Student: A tryptophan in a loop stands out at this site on the DUF7716 domain-containing protein from Shewanella. The binder is an antibody Fv, and numbering runs sequentially along each chain.

The target sequence: MRLTLTLETLLSQLGSFSWHLDVYKALEQPLNPTMAVLIIDDELEEERDQQDDPLDPQTQGYQYFLSIADLQSIKANLEQQMPNATLHDLIHAVSYYDQTDAYMNLES

The starting design: VH: QVQLVQSGAEVKKPGASVKVSCKASGYTSLYYDLHWVRQAPGQGLEWMGYIIMGLGSAKYNEKFKGKATMTSDTSASTAYMELSSLRSDDTAVYYCARGDDGKSYFSYWGQGTTVTVSS VL: DIVMTQSPSTLSASVGDRVTITCKASQSYKYNLAWYQQKPGKAPKLLISDASTLQSGVPSRFSGSGSGTEFTLTISSLQPDDFATYFCQQDDGGSLTFGQGTKLEIK

A model of the two together, with the target as the first chain:
């Protein structure tokens, strides 16, 4: 079972999702608020590639993005640095983490 | 406020099945993991698994695969757990539980459903 | 699976005592840890989330600490209402386990 949302809808409602869920994204660069994301319970996906990632999302043009747990951690980290962070700020922090595997530092 | 209200106590014979319900009310998401936890008399807490009602997906503790079946009715905001082929050691209180903000720190617990299996 | 081992299994104490309950993970642990209080005939009540975050409405005499493989719950000055069974709980993303419990009894 799976759910399709826009990135902005997911990030604005991030606290409404189980941290056990995984997120897949459309193959779009850079990240944008209206891009499609797919929320998957990975336990139900049977066919997999050589990296143990589900095949079905890939045939529909989705690639693994981040877990809900990762997104929640990114948001928490950002909010400790910027208590009034906007959705745009969060997309930027998420993009940074996705590309670098590290939290964005707002010092400069 | 979130409340979890469970169905009433059940007395069953070995070999029977039972279906316990957990109705969620208040401000709640269909995409939280709703957990089932059992407690045999005088024993500790044992995690059975969770269901995510909005996805219809369930994850089971390996120990309970084949014993428990988790389902839901999203229009009624109700989760179900069916236990099959009951044995006397299935006698326990069964709780549903969930956290806040999609996390597994269980702020909300049902009142528990006592299932007694005896001949 | 991560096994959570609580110690002691039973603790006898008097009102006003400082008590400490320990929960040890079978392997290195960085994810969620919670502490619960349970009284006879009642559902567990969440006290501490994320190892050290005190839940709303829980008295400040309760505190949690720890990381990695060892976590503690401390009651700084035991009150009559605190005599109960206490459980730790982890969720490593794969499975969820509880400690076996610590029964805190009045001496």

How does the antibody meet that tryptophan?

Tutor: Every binding verdict here comes from a predicted interface score, and the structures too are computed, not measured. The tryptophan is target W19. Light-chain N32 and D91 rest against it, while heavy-chain G102 and S104 hydrogen-bond to it. CDR-H1 follows target G15 through S18, and CDR-H2 reaches target H20, L21, D41 and E43. Each step is compared with the reference, the best design so far.

Student: What does light-chain G93K do in CDR-L3?

Tutor: It outperforms the start in silico and becomes the reference. The glycine only grazes target W19 and H20, whereas the lysine lies against target E43. A long, positive side chain plausibly suits that acidic spot, though no salt bridge appears. Light-chain D91 also moves its hydrogen bond from target H20 to W19, so the benefit may be partly indirect.

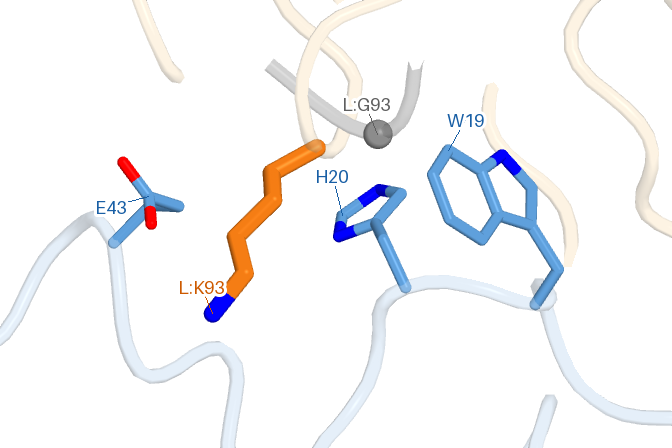
Light-chain G93K near target W19, H20 and E43, with the old side chain gray, the new one orange and target residues blue. Here and below, any dashes link polar atoms that lie close in one sampled model; a bond that most other predictions lack is treated as absent in the text.

Student: And heavy-chain Y50K and D101Q with light-chain D91L?

Tutor: That combination is far inferior by the score, and no reliable pose emerges. In the reference, heavy-chain Y50 leans on target H20 and hydrogen-bonds to target D41, light-chain D91 bonds to target W19, and heavy-chain D101 makes little contact. Losing those polar bonds may matter, but the substitutions cannot be judged separately.

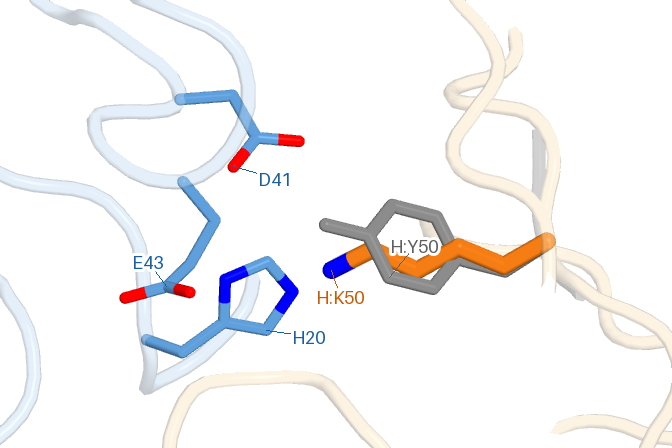
Heavy-chain Y50K laid onto the earlier pose, with target H20, D41 and E43.

Student: What about heavy-chain Y32L, D33P and A58I?

Tutor: Together they underperform in silico. In CDR-H1, L32 still touches target S16 and F17 but lacks the tyrosine's hydrogen bond to the target G15 backbone. P33 touches target S18 without the aspartate's bonds to S18 and H20. Heavy-chain position 58 skims target L44 either way. New hydrogen bonds from heavy-chain Y50 and S57 apparently do not compensate.

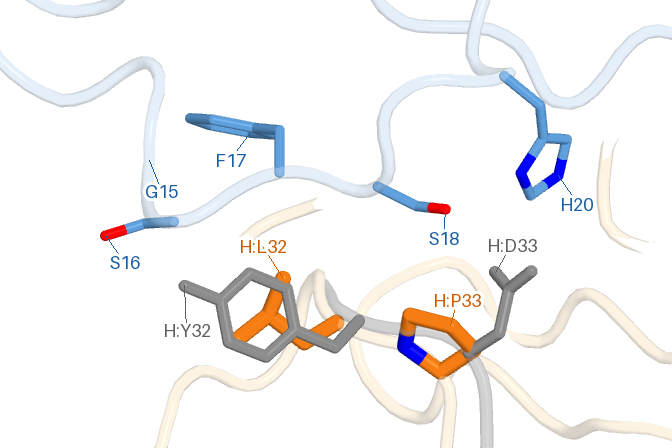
Heavy-chain Y32L and D33P with target G15, S16, F17, S18 and H20.

Student: How do heavy-chain G102Y and S104M fare with light-chain N32F?

Tutor: They are expected to reduce affinity sharply, and the antibody cannot be placed with confidence. All the original residues adjoin target W19, with heavy-chain G102 bonded to it backbone to backbone and S104 also hydrogen-bonded. Larger side chains may crowd the tryptophan, though none is singled out.

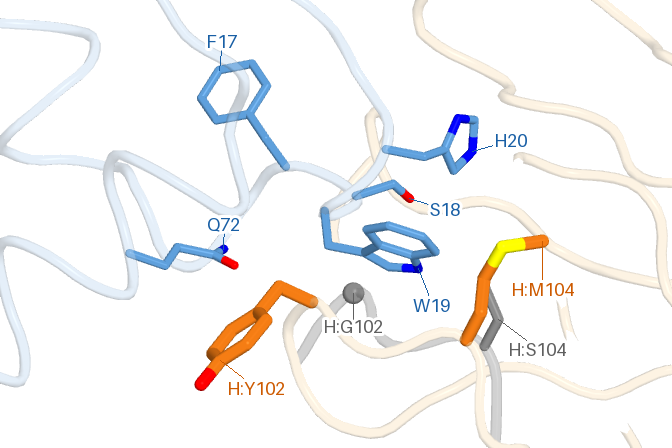
Heavy-chain G102Y and S104M with target F17, S18, W19, H20 and Q72.

Student: What comes of heavy-chain Y31F and A58I with light-chain S95R?

Tutor: This step is superior by the score, and all three join light-chain G93K in the reference. Heavy-chain F31 keeps the tyrosine's contacts with target L3 and F17 and its backbone bond to target S18, so the hydroxyl seems dispensable on this hydrophobic patch. Heavy-chain I58 has no lasting contact, whereas alanine skims target L44. Light-chain R95 just reaches target E46, which serine does not, perhaps adding charge attraction. Heavy-chain S57 also gains a hydrogen bond to target D41. The credit belongs to the set.

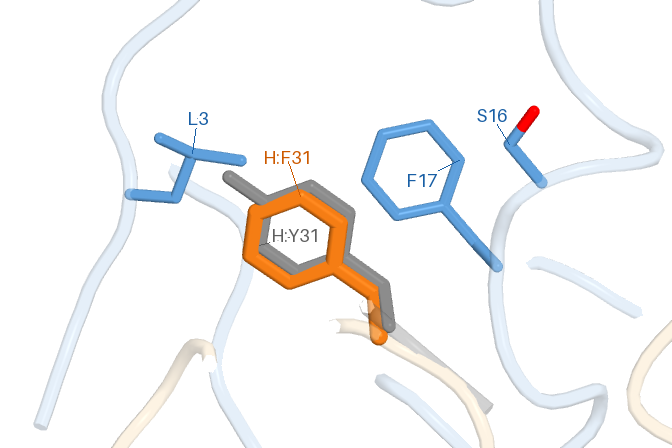
Heavy-chain Y31F with target L3, S16 and F17.

Student: What about heavy-chain S104L in CDR-H3?

Tutor: It underperforms the new reference in silico. Serine only brushes target W19. Leucine settles against target H20, but light-chain D91 loses both its hydrogen bond and its packing with target W19. The extra bulk seems to displace something more useful than it adds.

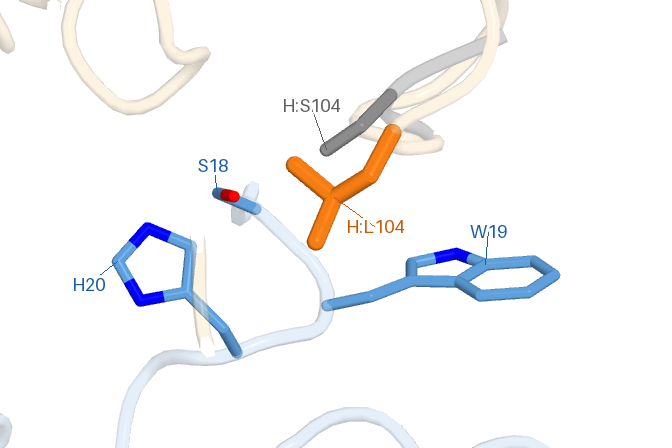
Heavy-chain S104L with target S18, W19 and H20.

Student: And heavy-chain D33L in CDR-H1?

Tutor: A large drop in affinity is expected, with no trustworthy pose. The aspartate hydrogen-bonds to target S18 and H20. Leucine has a similar branched shape but no polar side-chain atoms, which suggests that filling the space is not enough.

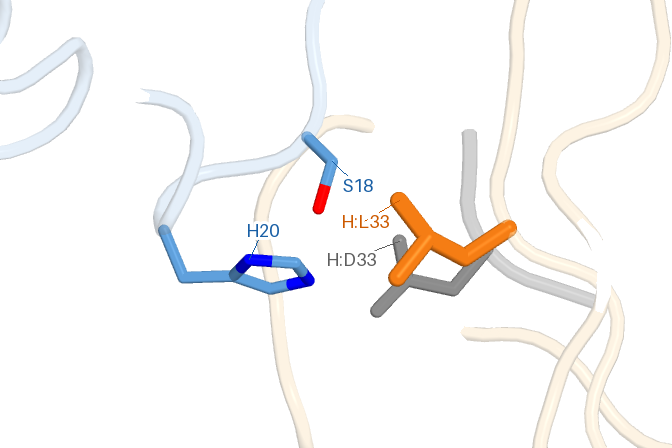
Heavy-chain D33L laid onto the earlier pose, with target S18 and H20.

Student: How does heavy-chain S104K compare?

Tutor: By the score, it is far inferior. Lysine presses on target W19 more than serine does, but the backbone bond between heavy-chain G102 and that tryptophan disappears. A long side chain may push CDR-H3 out of alignment.

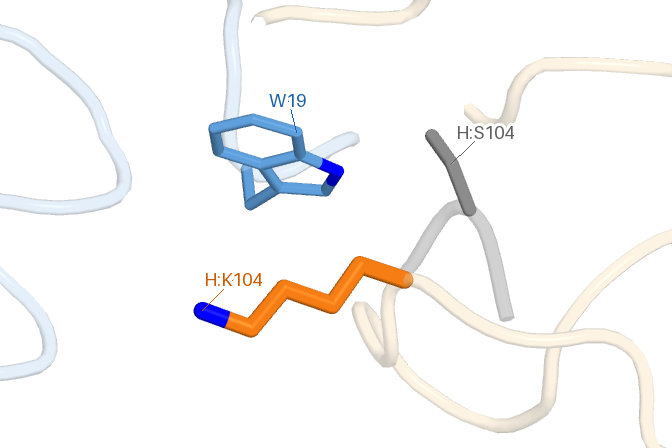
Heavy-chain S104K with target W19.

Student: What does heavy-chain D33P do alone?

Tutor: It underperforms badly in silico, leaving the binding mode uncertain. Proline lacks the carboxylate that serves target S18 and H20, and it constrains the backbone. The earlier combination containing it keeps a pose and suffers less, against a different reference; the contacts do not explain why.

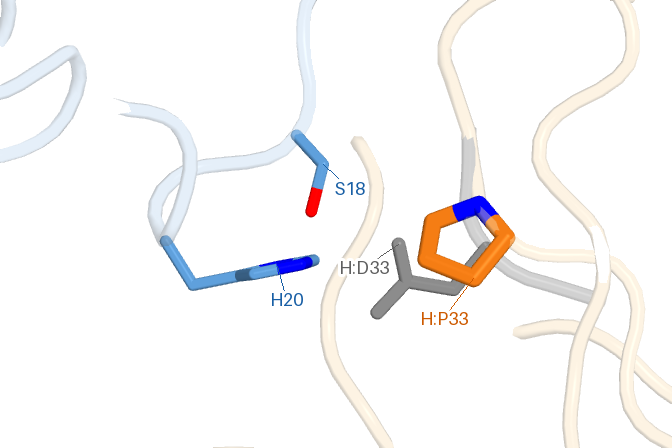
Heavy-chain D33P with target S18 and H20.

Student: And heavy-chain S29M, in the same loop?

Tutor: That substitution is expected to reduce affinity greatly. Both residues touch target S16, but only serine hydrogen-bonds to its backbone. No other contact changes, so a small hydroxyl group appears valuable here.

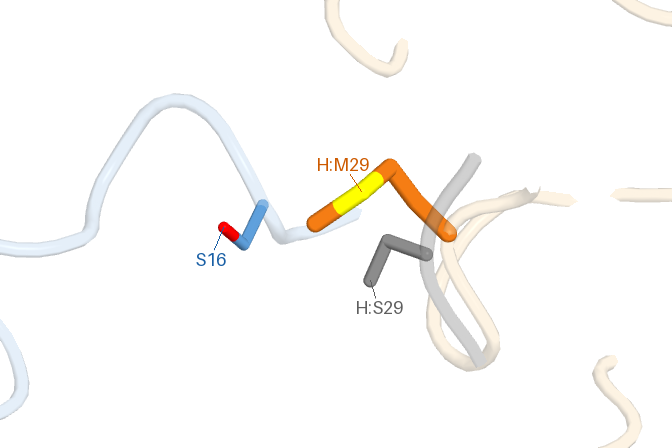
Heavy-chain S29M with target S16.

Student: What happens with light-chain G94L in CDR-L3?

Tutor: It is inferior by the score. Glycine lightly touches target W19 and H20, while leucine lies against both and against target E43. However, heavy-chain G102 and light-chain D91 lose their hydrogen bonds to target W19. Broader contact seems a poor trade for those bonds.

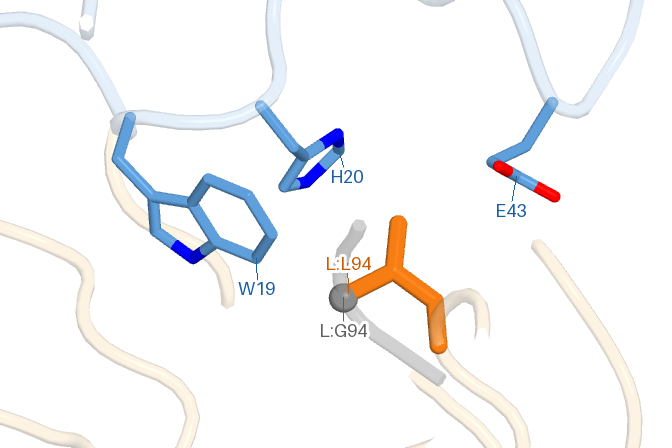
Light-chain G94L with target W19, H20 and E43.

Student: What about heavy-chain Y50N in CDR-H2?

Tutor: In silico, it underperforms by a wide margin. Tyrosine rests on target H20 and hydrogen-bonds to target D41. Asparagine keeps neither contact, probably because it is too short. A new salt bridge from light-chain R95 to target E43 does not make up the difference.

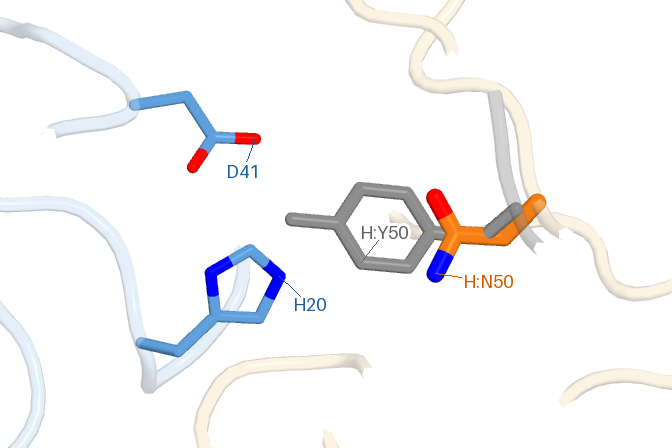
Heavy-chain Y50N with target H20 and D41.

Student: And heavy-chain D33P, L55A and S104I together?

Tutor: The set is far inferior by the score and yields no dependable pose. It removes the aspartate bonded to target S18 and H20, shortens the CDR-H2 leucine covering target R2 and L21, and adds bulk beside target W19. Since D33P alone does similar harm, this says little about L55A.

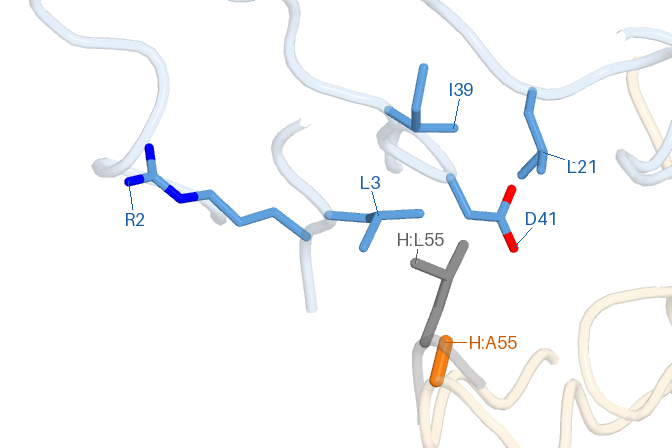
Heavy-chain L55A laid onto the earlier pose, with target R2, L3, L21, I39 and D41.

Student: How does heavy-chain S104F fare?

Tutor: Predicted affinity falls steeply. The ring contacts target W19 and H20, going well beyond serine's light touch, but light-chain D91 loses its hydrogen bond to the tryptophan. Leucine, lysine and phenylalanine here each cost a bond to target W19, suggesting there is little spare room.

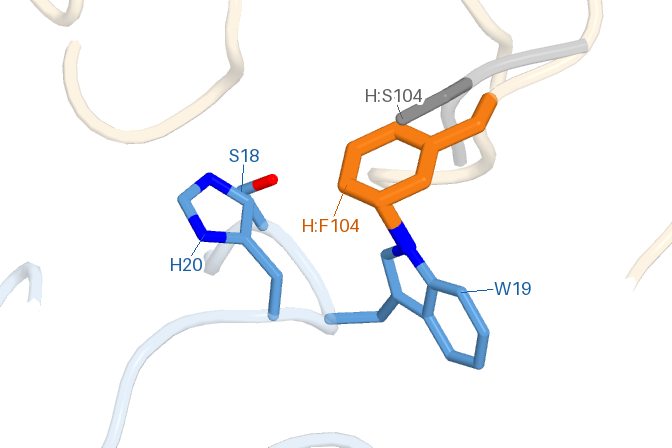
Heavy-chain S104F with target S18, W19 and H20.

Student: What about heavy-chain G102D and S104D with light-chain D91P?

Tutor: They underperform heavily in silico. Heavy-chain D102 lacks glycine's backbone bond to target W19, and light-chain P91 gives up the aspartate's bond and close fit there. Heavy-chain D104 merely grazes target W19 and H20. The loosened hold on the tryptophan is a likely cause, with the blame undivided.

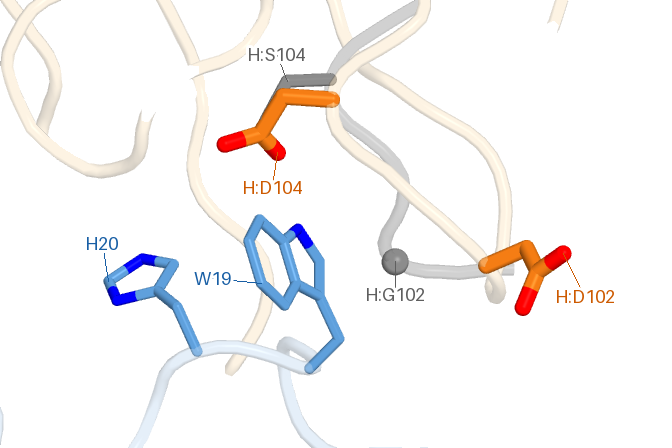
Heavy-chain G102D and S104D with target W19 and H20, the old binder laid onto the new pose.

Student: What follows from heavy-chain F31Y with light-chain K93R and R95S?

Tutor: This step is inferior by the score. Heavy-chain Y31 makes the same contacts as phenylalanine. Light-chain R93 forms a salt bridge with target E43, whereas K93 in this reference only brushes target W19 and H20. Light-chain S95 gives up the faint contact with target E46. Two of these changes reverse part of the earlier favorable set, so the effect of R93 itself is unresolved.

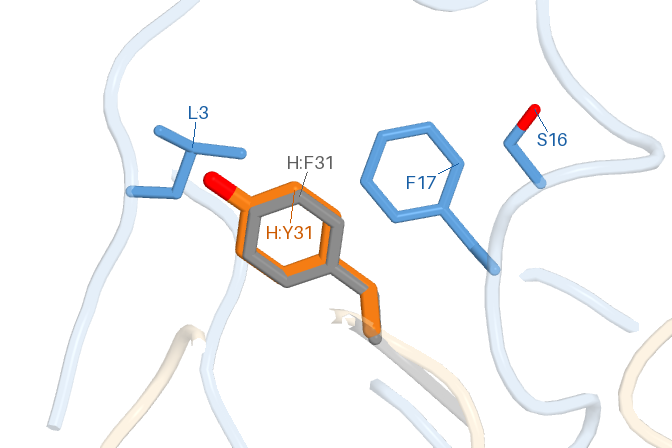
Heavy-chain F31Y with target L3, S16 and F17.

Student: And heavy-chain F31L?

Tutor: It is expected to reduce affinity. Leucine retains the contacts with target L3 and F17 and the backbone bond to target S18, so these do not explain the result. An aromatic ring may simply fit the patch more fully.

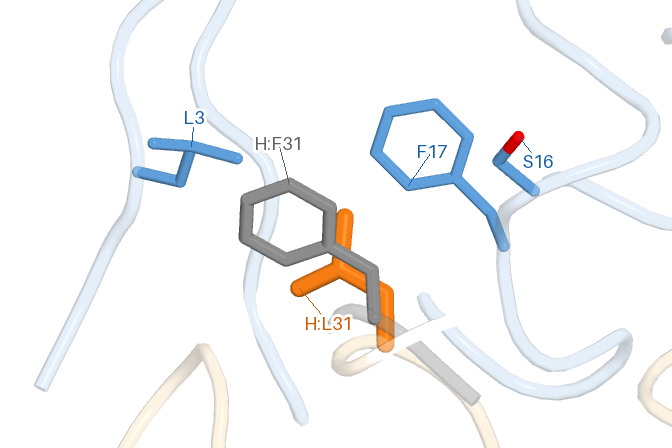
Heavy-chain F31L with target L3, S16 and F17.

Student: What does light-chain G94N do?

Tutor: It underperforms the reference in silico. Asparagine grazes target E43 instead of W19 and H20. Heavy-chain F31 and D33 gain backbone hydrogen bonds to target S18, but heavy-chain G102 and light-chain D91 lose their bonds to target W19. Leucine causes those losses too, so glycine's small size or flexibility probably matters.

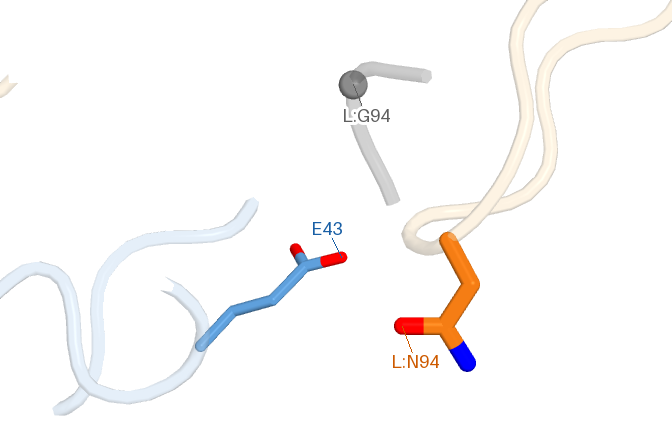
Light-chain G94N with target E43, the old binder laid onto the new pose.

Student: Which design is best overall?

Tutor: The one carrying heavy-chain Y31F and A58I with light-chain G93K and S95R. It is far superior to the start by the score, and its interface is predicted with confidence.

Its sequence: VH: QVQLVQSGAEVKKPGASVKVSCKASGYTSLFYDLHWVRQAPGQGLEWMGYIIMGLGSIKYNEKFKGKATMTSDTSASTAYMELSSLRSDDTAVYYCARGDDGKSYFSYWGQGTTVTVSS VL: DIVMTQSPSTLSASVGDRVTITCKASQSYKYNLAWYQQKPGKAPKLLISDASTLQSGVPSRFSGSGSGTEFTLTISSLQPDDFATYFCQQDDKGRLTFGQGTKLEIK

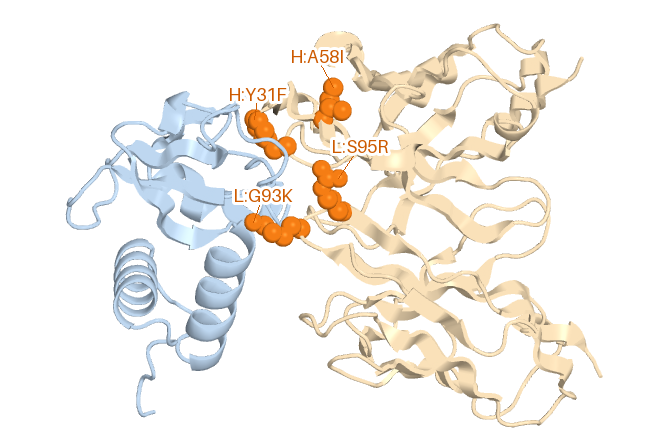
The whole final complex, with the target pale blue, the binder pale orange and side chains that differ from the start as orange spheres.

Student: So what does this target want from a binder?

Tutor: The predictions favor hydrogen bonds along target G15 to H20. On the heavy chain, that means serine at 29, aspartate at 33 and, on less direct evidence, tyrosine at 32. They also favor an aromatic ring at heavy-chain 31 against target L3 and F17, and tyrosine at heavy-chain 50 spanning target H20 and D41.

In the final model, target W19 is held by the heavy-chain G102 backbone, light-chain D91 and heavy-chain K103, which also bonds to target Q72. Heavy-chain L55 covers target R2 and L21, while heavy-chain K59 forms salt bridges with target D41 and E43. Basic residues in CDR-L3 seem to suit that acidic edge as well.

The predictions disfavor removing the polar groups at heavy-chain 29 and 33, shortening heavy-chain 50, or enlarging heavy-chain 104 or light-chain 94, where added contact comes at the expense of hydrogen bonds to target W19.